Swapping side chains on a nanobody against immunity protein 35

The starting design is a nanobody that sits against immunity protein 35 of an Actinomycetes polymorphic toxin system, using its three CDR loops and part of its framework. All structures and changes in binding described here come from computation, with nothing measured in the lab.

The target sequence, which may be one domain of the protein, is: MSGASPSPAQQRLIDVGVAYWRRMVSEEAPLGVELLPDDDAVVVSHAVRGGGRIYVAADESVLFAGSGAPPHEAIEVFRSGRRTPPEQFRPRDGRR

The starting nanobody is: EVQLVESGGGLVQAGGSLRLSCVASGITIGDHVLAWYRQPPGNERDWVATILDDTTLYADSVKGRFTVSRDNAKNTLYLQMNSLEPEDTATYYCWDWDTFIWGQGTLVTVSS

Predicted structure:
Amino acid sequence: MSGASPSPAQQRLIDVGVAYWRRMVSEEAPLGVELLPDDDAVVVSHAVRGGGRIYVAADESVLFAGSGAPPHEAIEVFRSGRRTPPEQFRPRDGRR
Amino acid sequence: EVQLVESGGGLVQAGGSLRLSCVASGITIGDHVLAWYRQPPGNERDWVATILDDTTLYADSVKGRFTVSRDNAKNTLYLQMNSLEPEDTATYYCWDWDTFIWGQGTLVTVSS
């Protein structure tokens, strides 16, 4: 049995999380996805040393949790409504 | 400008106690979600404790020994560390989830 495909709303949130990651990491960096239907959210992760997870809320706001922040801490911070300031995600300019 | 400044680290014998302080400026800590992380020598930075609103969360390795608290009047976050073990040796960092700012760290060395 295959896993459930994301809904169009979930896919929109995945695309947001991927876009935030691509501001920080190369287009070739592998990213993982986890759906959080109970939280109306998704998680986009870069599972390497120095990576982390980006939690994407229904309103498309995000919370970045570095690799040192375990999922059980990060989810509580996310549920409290905290979000990472967007300027913390360095824009990708193609060369740099 | 937001700054977090840790202090209170030092050398302590196993079984001893130490209290770390993190003094904040440029924010009101009562409005923020704050955390302690630590980086053991040669290792990655690992979570220790988080205070959010009226809830405190702890890593399993420190539960029952460490207590996070804050004094809003002094704009200061604390970490009370009891029953210290050599494995607690690390640089301890204050972290603000609202501004994405780290402090400079304070070194704790626990000798056997």

Numbering runs sequentially along each chain, without an antibody numbering scheme. The binder's Y37, W47, T50 and W97 all hydrogen bond to E73, on a target helix, and W97 also lies against the target's L63, A65, A69 and V77. The target's loop residue R82 meets the binder's D31 backbone, V33 and D98, the last through a salt bridge. The binder's L52 and L57 rest near the target's E76, its F100 lies on the target's T84 and Q88, and its E44 pairs with the target's R49. Each variant is compared with the baseline, the best design up to that point.

V33A in the binder's CDR1, compared with the starting design, produces tighter predicted binding. Alanine still touches the target's R82, as valine did. Elsewhere, the binder's D53 gains a salt bridge to R82 and its L57 reaches the target's E73. The smaller side chain may let these neighbours settle closer. This variant becomes the baseline.

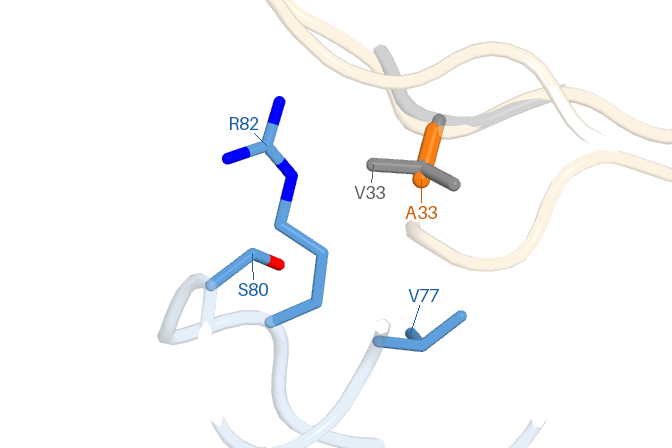
V33A beside the target's V77, S80 and R82, with the old side chain gray, the new one orange and target residues blue. These views use one predicted model apiece and draw its polar contacts as dashes; only those that persist from model to model count as bonds in the text.

With L57I/D98E/F100E introduced, the predicted affinity falls sharply, and the variant cannot be placed reliably on the target. In the baseline, L57 leans on the target's E73 and E76, D98 pairs with its R82, and F100 covers its F64, T84 and Q88. Trading that ring for a charge is plausibly costly, but the swaps cannot be separated.

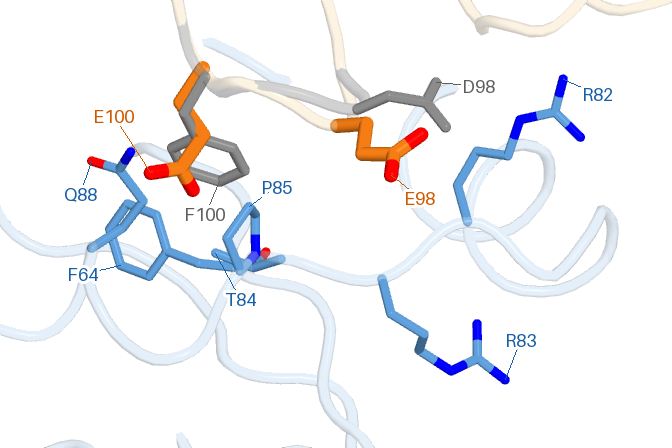
F100E and D98E overlaid on the earlier pose, near the target's F64, R82, T84 and Q88.

Through L52F the binder's CDR2 is modified, and its modelled affinity drops steeply. Leucine only grazes the target's E76, V77 and S80, and phenylalanine yields no dependable complex. A lightly engaged position evidently need not have room for a rigid ring.

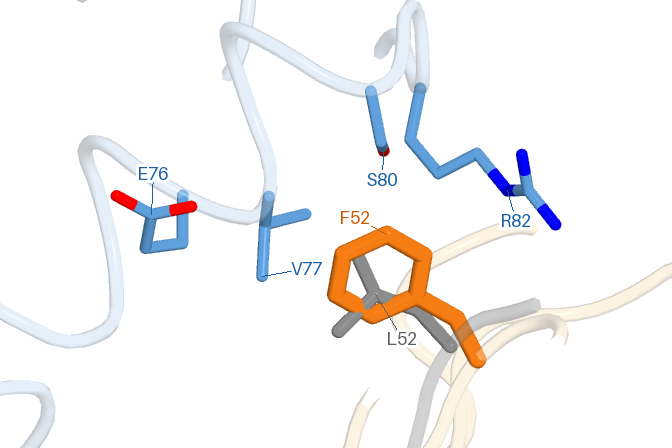
L52F overlaid on the earlier pose, beside the target's E76, V77, S80 and R82.

F100M in CDR3, set against the baseline, gives much looser predicted binding. Methionine touches the same target residues, F64, T84 and Q88, and the binder's W97 even adds a contact with the target's A74. The contacts therefore do not explain the loss, though a flat ring may fit this surface better than a flexible chain.

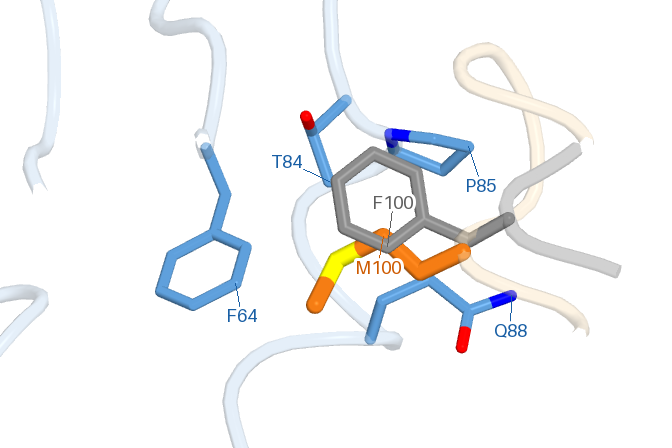
F100M with the target's F64, T84, P85 and Q88.

With A35T/L52R/Y58E in place, the computed affinity falls a long way, and no trustworthy pose emerges. All three original residues sit at the edge of contact: A35 by the target's E73, L52 by its E76, V77 and S80, and Y58 by its H72. Arginine could pair with E76, but it would also approach the target's positive R82. No single swap can be blamed.

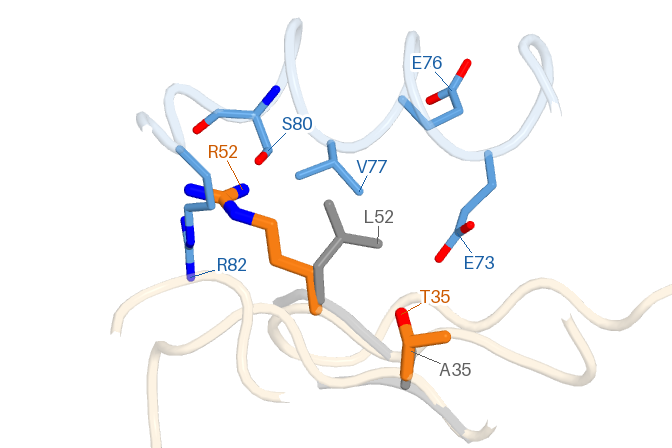
L52R and A35T overlaid on the earlier pose, near the target's E73, E76, S80 and R82.

The binder is next modified through H32W/L52V/D98R, and its predicted affinity drops heavily. H32 and L52 make only glancing contact in the baseline, while D98 holds a salt bridge with the target's R82. Reversing that charge would put two arginines together, a likely but unproven reason why the variant finds no reliable placement.

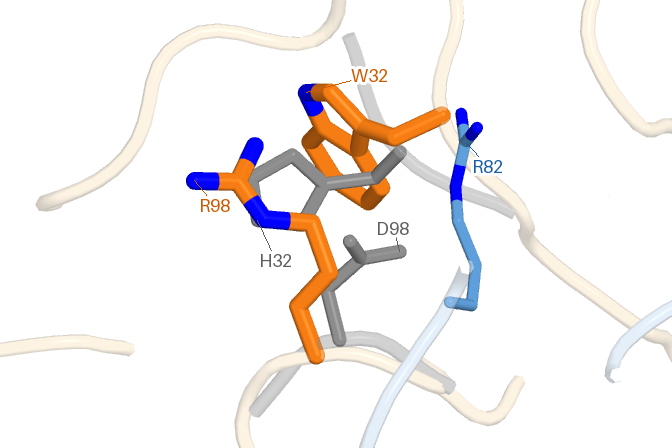
D98R and H32W overlaid on the earlier pose, next to the target's R82.

F100Y, compared with the baseline, produces tighter binding in the model. Tyrosine keeps the ring's contacts with the target's F64, T84 and Q88 and extends them to P85. It also hydrogen bonds to T84 and to the backbone of F64. The added hydroxyl seems to satisfy nearby polar groups without giving up any packing. The baseline now carries V33A/F100Y.

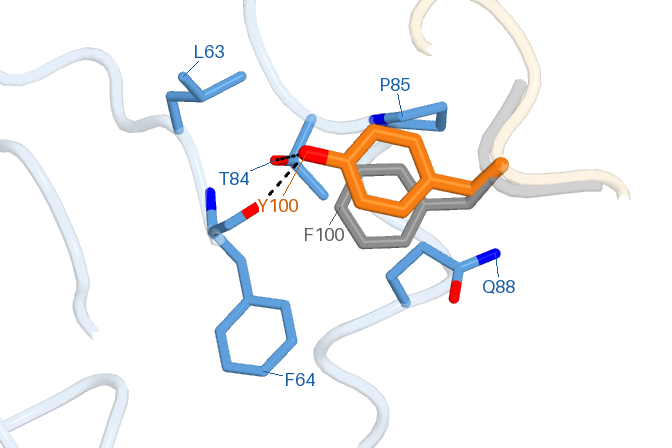
F100Y among the target's L63, F64, T84, P85 and Q88.

With Y100H introduced, the expected affinity falls. Histidine keeps the hydrogen bond to the target's T84 but loses the one to its F64 backbone, along with the P85 contact. New contacts from the binder's Y37 to the target's G68, and from its T99 to the target's Q88, do not compensate. The smaller ring probably cannot span the site.

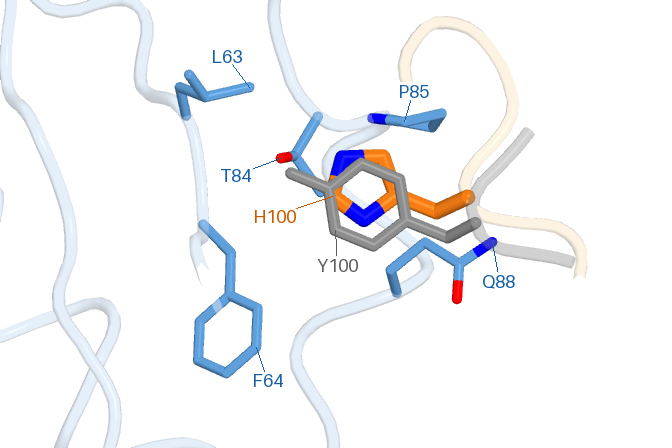
Y100H among the target's L63, F64, T84, P85 and Q88.

Through H32Y the binder's CDR1 is altered, and its predicted affinity falls steeply. Histidine just brushes the target's R82, whereas tyrosine rests against it. That looks like a gain, so the contacts leave the result unexplained. Touching more of the target does not guarantee a better design.

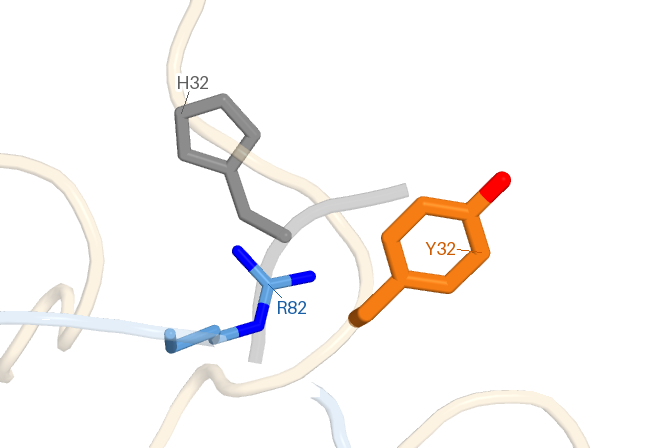
H32Y by the target's R82, with the old binder overlaid on the new pose.

D31N/L57Y/D98Q, relative to the baseline, gives far looser computed binding. N31 keeps the backbone hydrogen bond to the target's R82, Y57 lies on the target's E76 as leucine did, and the binder's L52 gains contact with R82. Q98 still hydrogen bonds to R82, but the salt bridge is gone. Removing negative charge beside this arginine is a reasonable suspect, although no swap is isolated.

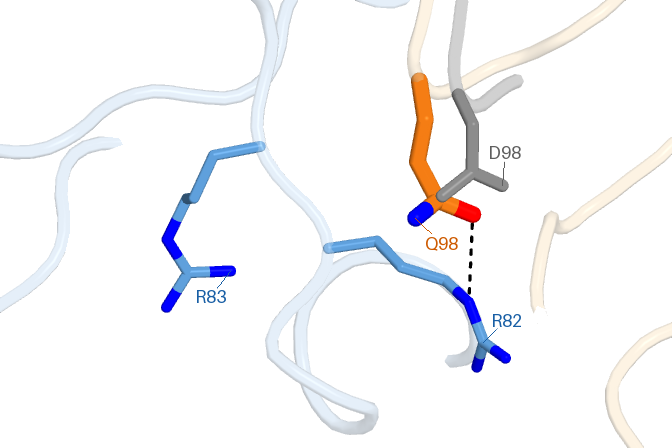
D98Q with the target's R82 and R83.

With A33L/L52I/Y100R introduced, the modelled affinity falls sharply. L33 touches the target's V77 as well as R82, and I52 settles on its E76, while the binder's D53 loses its salt bridge to R82. R100 retains contact with the target's F64 but gives up tyrosine's hydrogen bonds and its hold on T84, P85 and Q88. That is the most visible damage, though the other swaps may contribute.

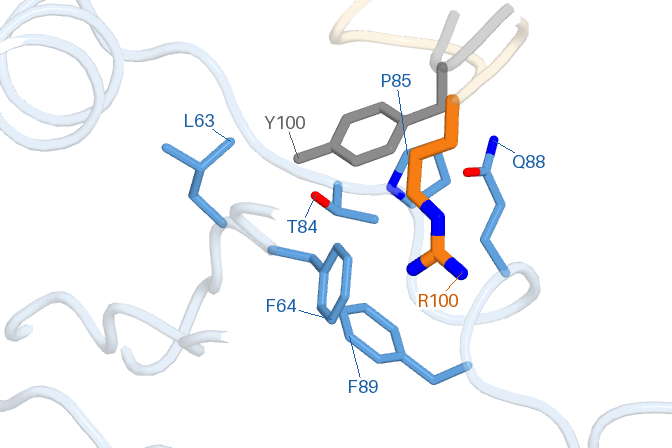
Y100R near the target's F64, T84, P85, Q88 and F89.

The binder is modified through L52I/W97F/Y100A, and its predicted affinity drops far below the baseline's, leaving the pose uncertain. Besides reshaping the lightly engaged L52, this shrinks both large CDR3 rings. Phenylalanine cannot make the hydrogen bond from W97 to the target's E73, and alanine cannot reproduce the bonds from Y100 to its F64 and T84. Either loss could matter.

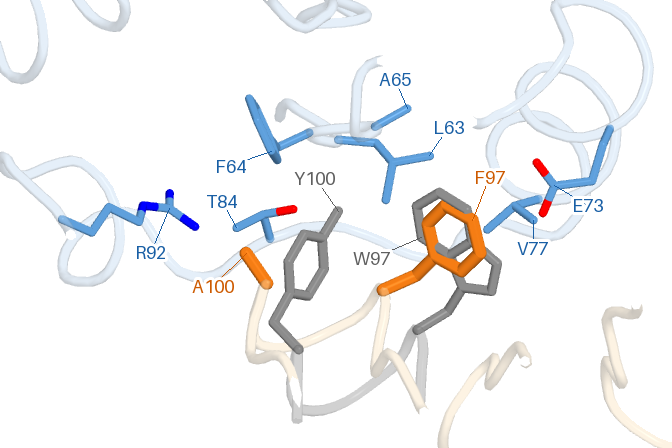
W97F and Y100A with the target's L63, F64, E73, V77 and T84.

L52E, compared with the baseline, produces much weaker predicted binding and no credible complex. Leucine sits loosely by the target's E76, V77, S80 and R82, where a new acid might be repelled by E76. Since neutral phenylalanine also fares badly, the broader inference is that this spot suits leucine's modest size and nonpolar character.

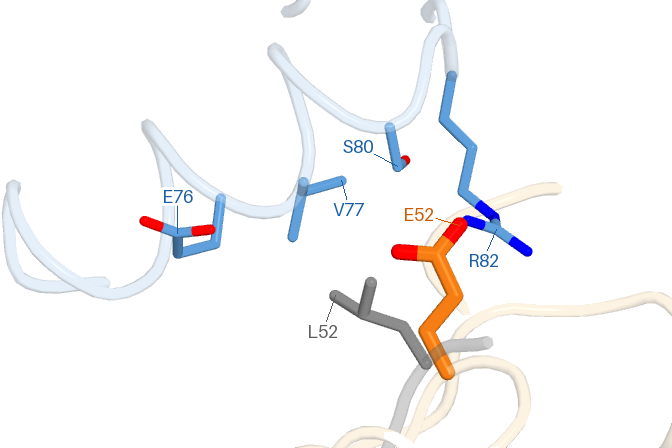
L52E overlaid on the earlier pose, beside the target's E76, V77, S80 and R82.

With D31G/A33V/D54S introduced, the predicted affinity rises. G31 keeps the hydrogen bond to the target's R82, which uses the binder's backbone and needs no side chain. V33 touches R82 as alanine did, position 54 makes no steady contact before or after, and the binder's D53 loses its salt bridge to R82. These contacts do not explain the gain, and no one swap can take credit. Valine's return does show that alanine and the D53 bridge are dispensable in this setting. The baseline becomes D31G/D54S/F100Y relative to the start.

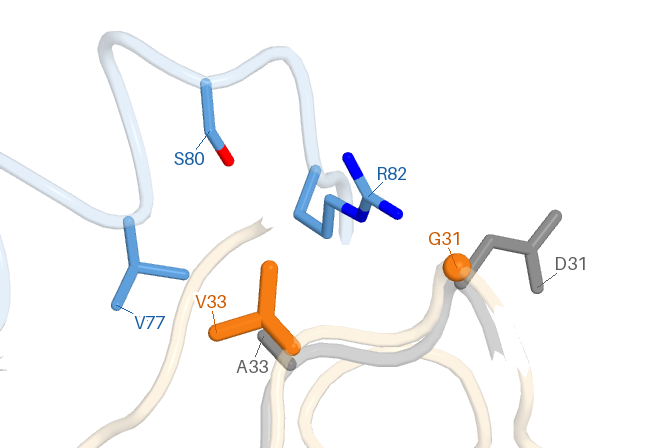
A33V and D31G near the target's V77, S80 and R82.

Through V33Y the binder is changed again in CDR1, and its computed affinity falls steeply. Valine rests against the target's R82, but with tyrosine the model finds no convincing arrangement. Both alanine and valine appear in improved designs, which suggests a space that takes only small side chains.

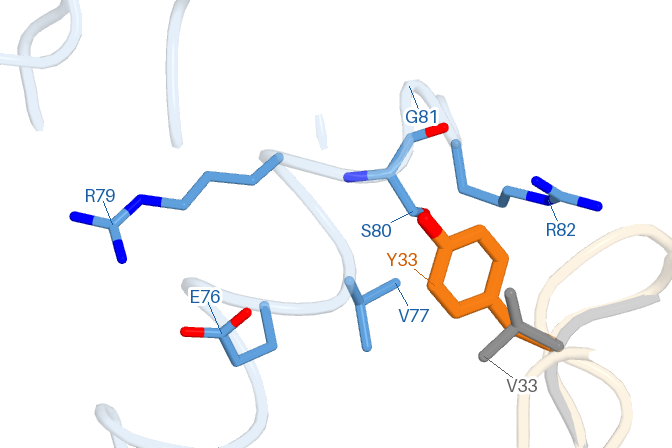
V33Y overlaid on the earlier pose, near the target's E76, V77, S80 and R82.

A35K, set against the baseline, gives far looser predicted binding, with no reliable pose. Alanine only skims the target's E73. Lysine offers the opposite charge, but the binder's Y37, W47, T50 and W97 already surround that glutamate, so a long side chain probably crowds them.

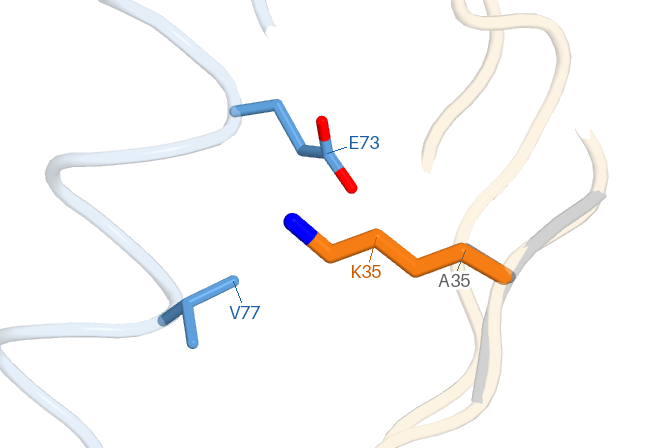
A35K overlaid on the earlier pose, by the target's E73 and V77.

With Y100R introduced alone, the expected affinity falls. This time arginine hydrogen bonds to the target's F64 backbone, T84 and Q88, and lies against F64 and T84. It loses tyrosine's packing against P85 and Q88, however. As with histidine, polar bonds appear not to replace the fit of the tyrosine ring.

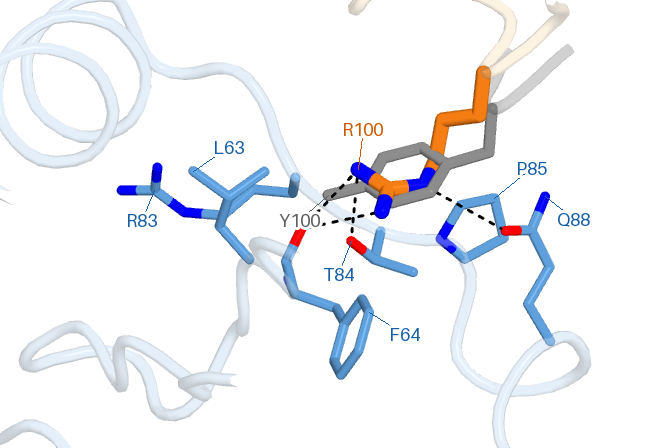
Y100R among the target's F64, R83, T84, P85 and Q88.

The binder is modified through W97F alone, and its predicted affinity drops sharply, with the complex no longer placed dependably. Tryptophan covers the target's L63, A65, A69 and V77 while hydrogen bonding to its E73. Phenylalanine offers less surface and lacks the ring NH, so aromatic character by itself seems insufficient.

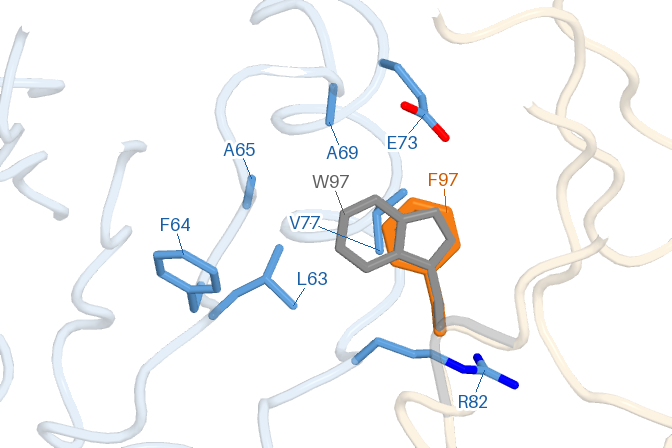
W97F overlaid on the earlier pose, among the target's L63, A65, A69, E73 and V77.

The best design overall carries D31G/D54S/F100Y. It is predicted to bind far better than the start, and its interface is modelled with confidence.

Its sequence is: EVQLVESGGGLVQAGGSLRLSCVASGITIGGHVLAWYRQPPGNERDWVATILDSTTLYADSVKGRFTVSRDNAKNTLYLQMNSLEPEDTATYYCWDWDTYIWGQGTLVTVSS

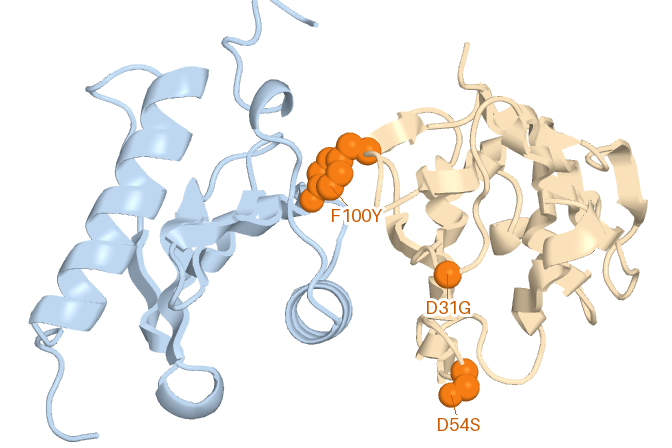
The final complex, with the target pale blue, the binder pale orange and side chains that differ from the start as orange spheres.

Against this target, the predictions favor a binder that holds three neighbouring sites. At the target's E73 and the nonpolar patch of L63, A65, A69 and V77, they favor tryptophan at binder position 97, supplying both broad packing and a hydrogen bond. The binder's Y37, W47 and T50 complete the bonding to E73, though they were never varied. At the target's F64, T84, P85 and Q88, they favor tyrosine at 100, which combines a flat ring with a hydroxyl. At the target's R82, they favor a backbone hydrogen bond from position 31, a small side chain at 33 and aspartate at 98, although that aspartate was only changed alongside other residues.

The predictions argue against shrinking or replacing the rings at binder positions 97 and 100, and against adding bulk at 32, 33 or 35. Leucine at 52 is best left alone despite its light contact, since every variant that changes it fares much worse. A charge placed near an opposite charge on the target is not enough in itself, because the side chain must also fit without disturbing the contacts already there.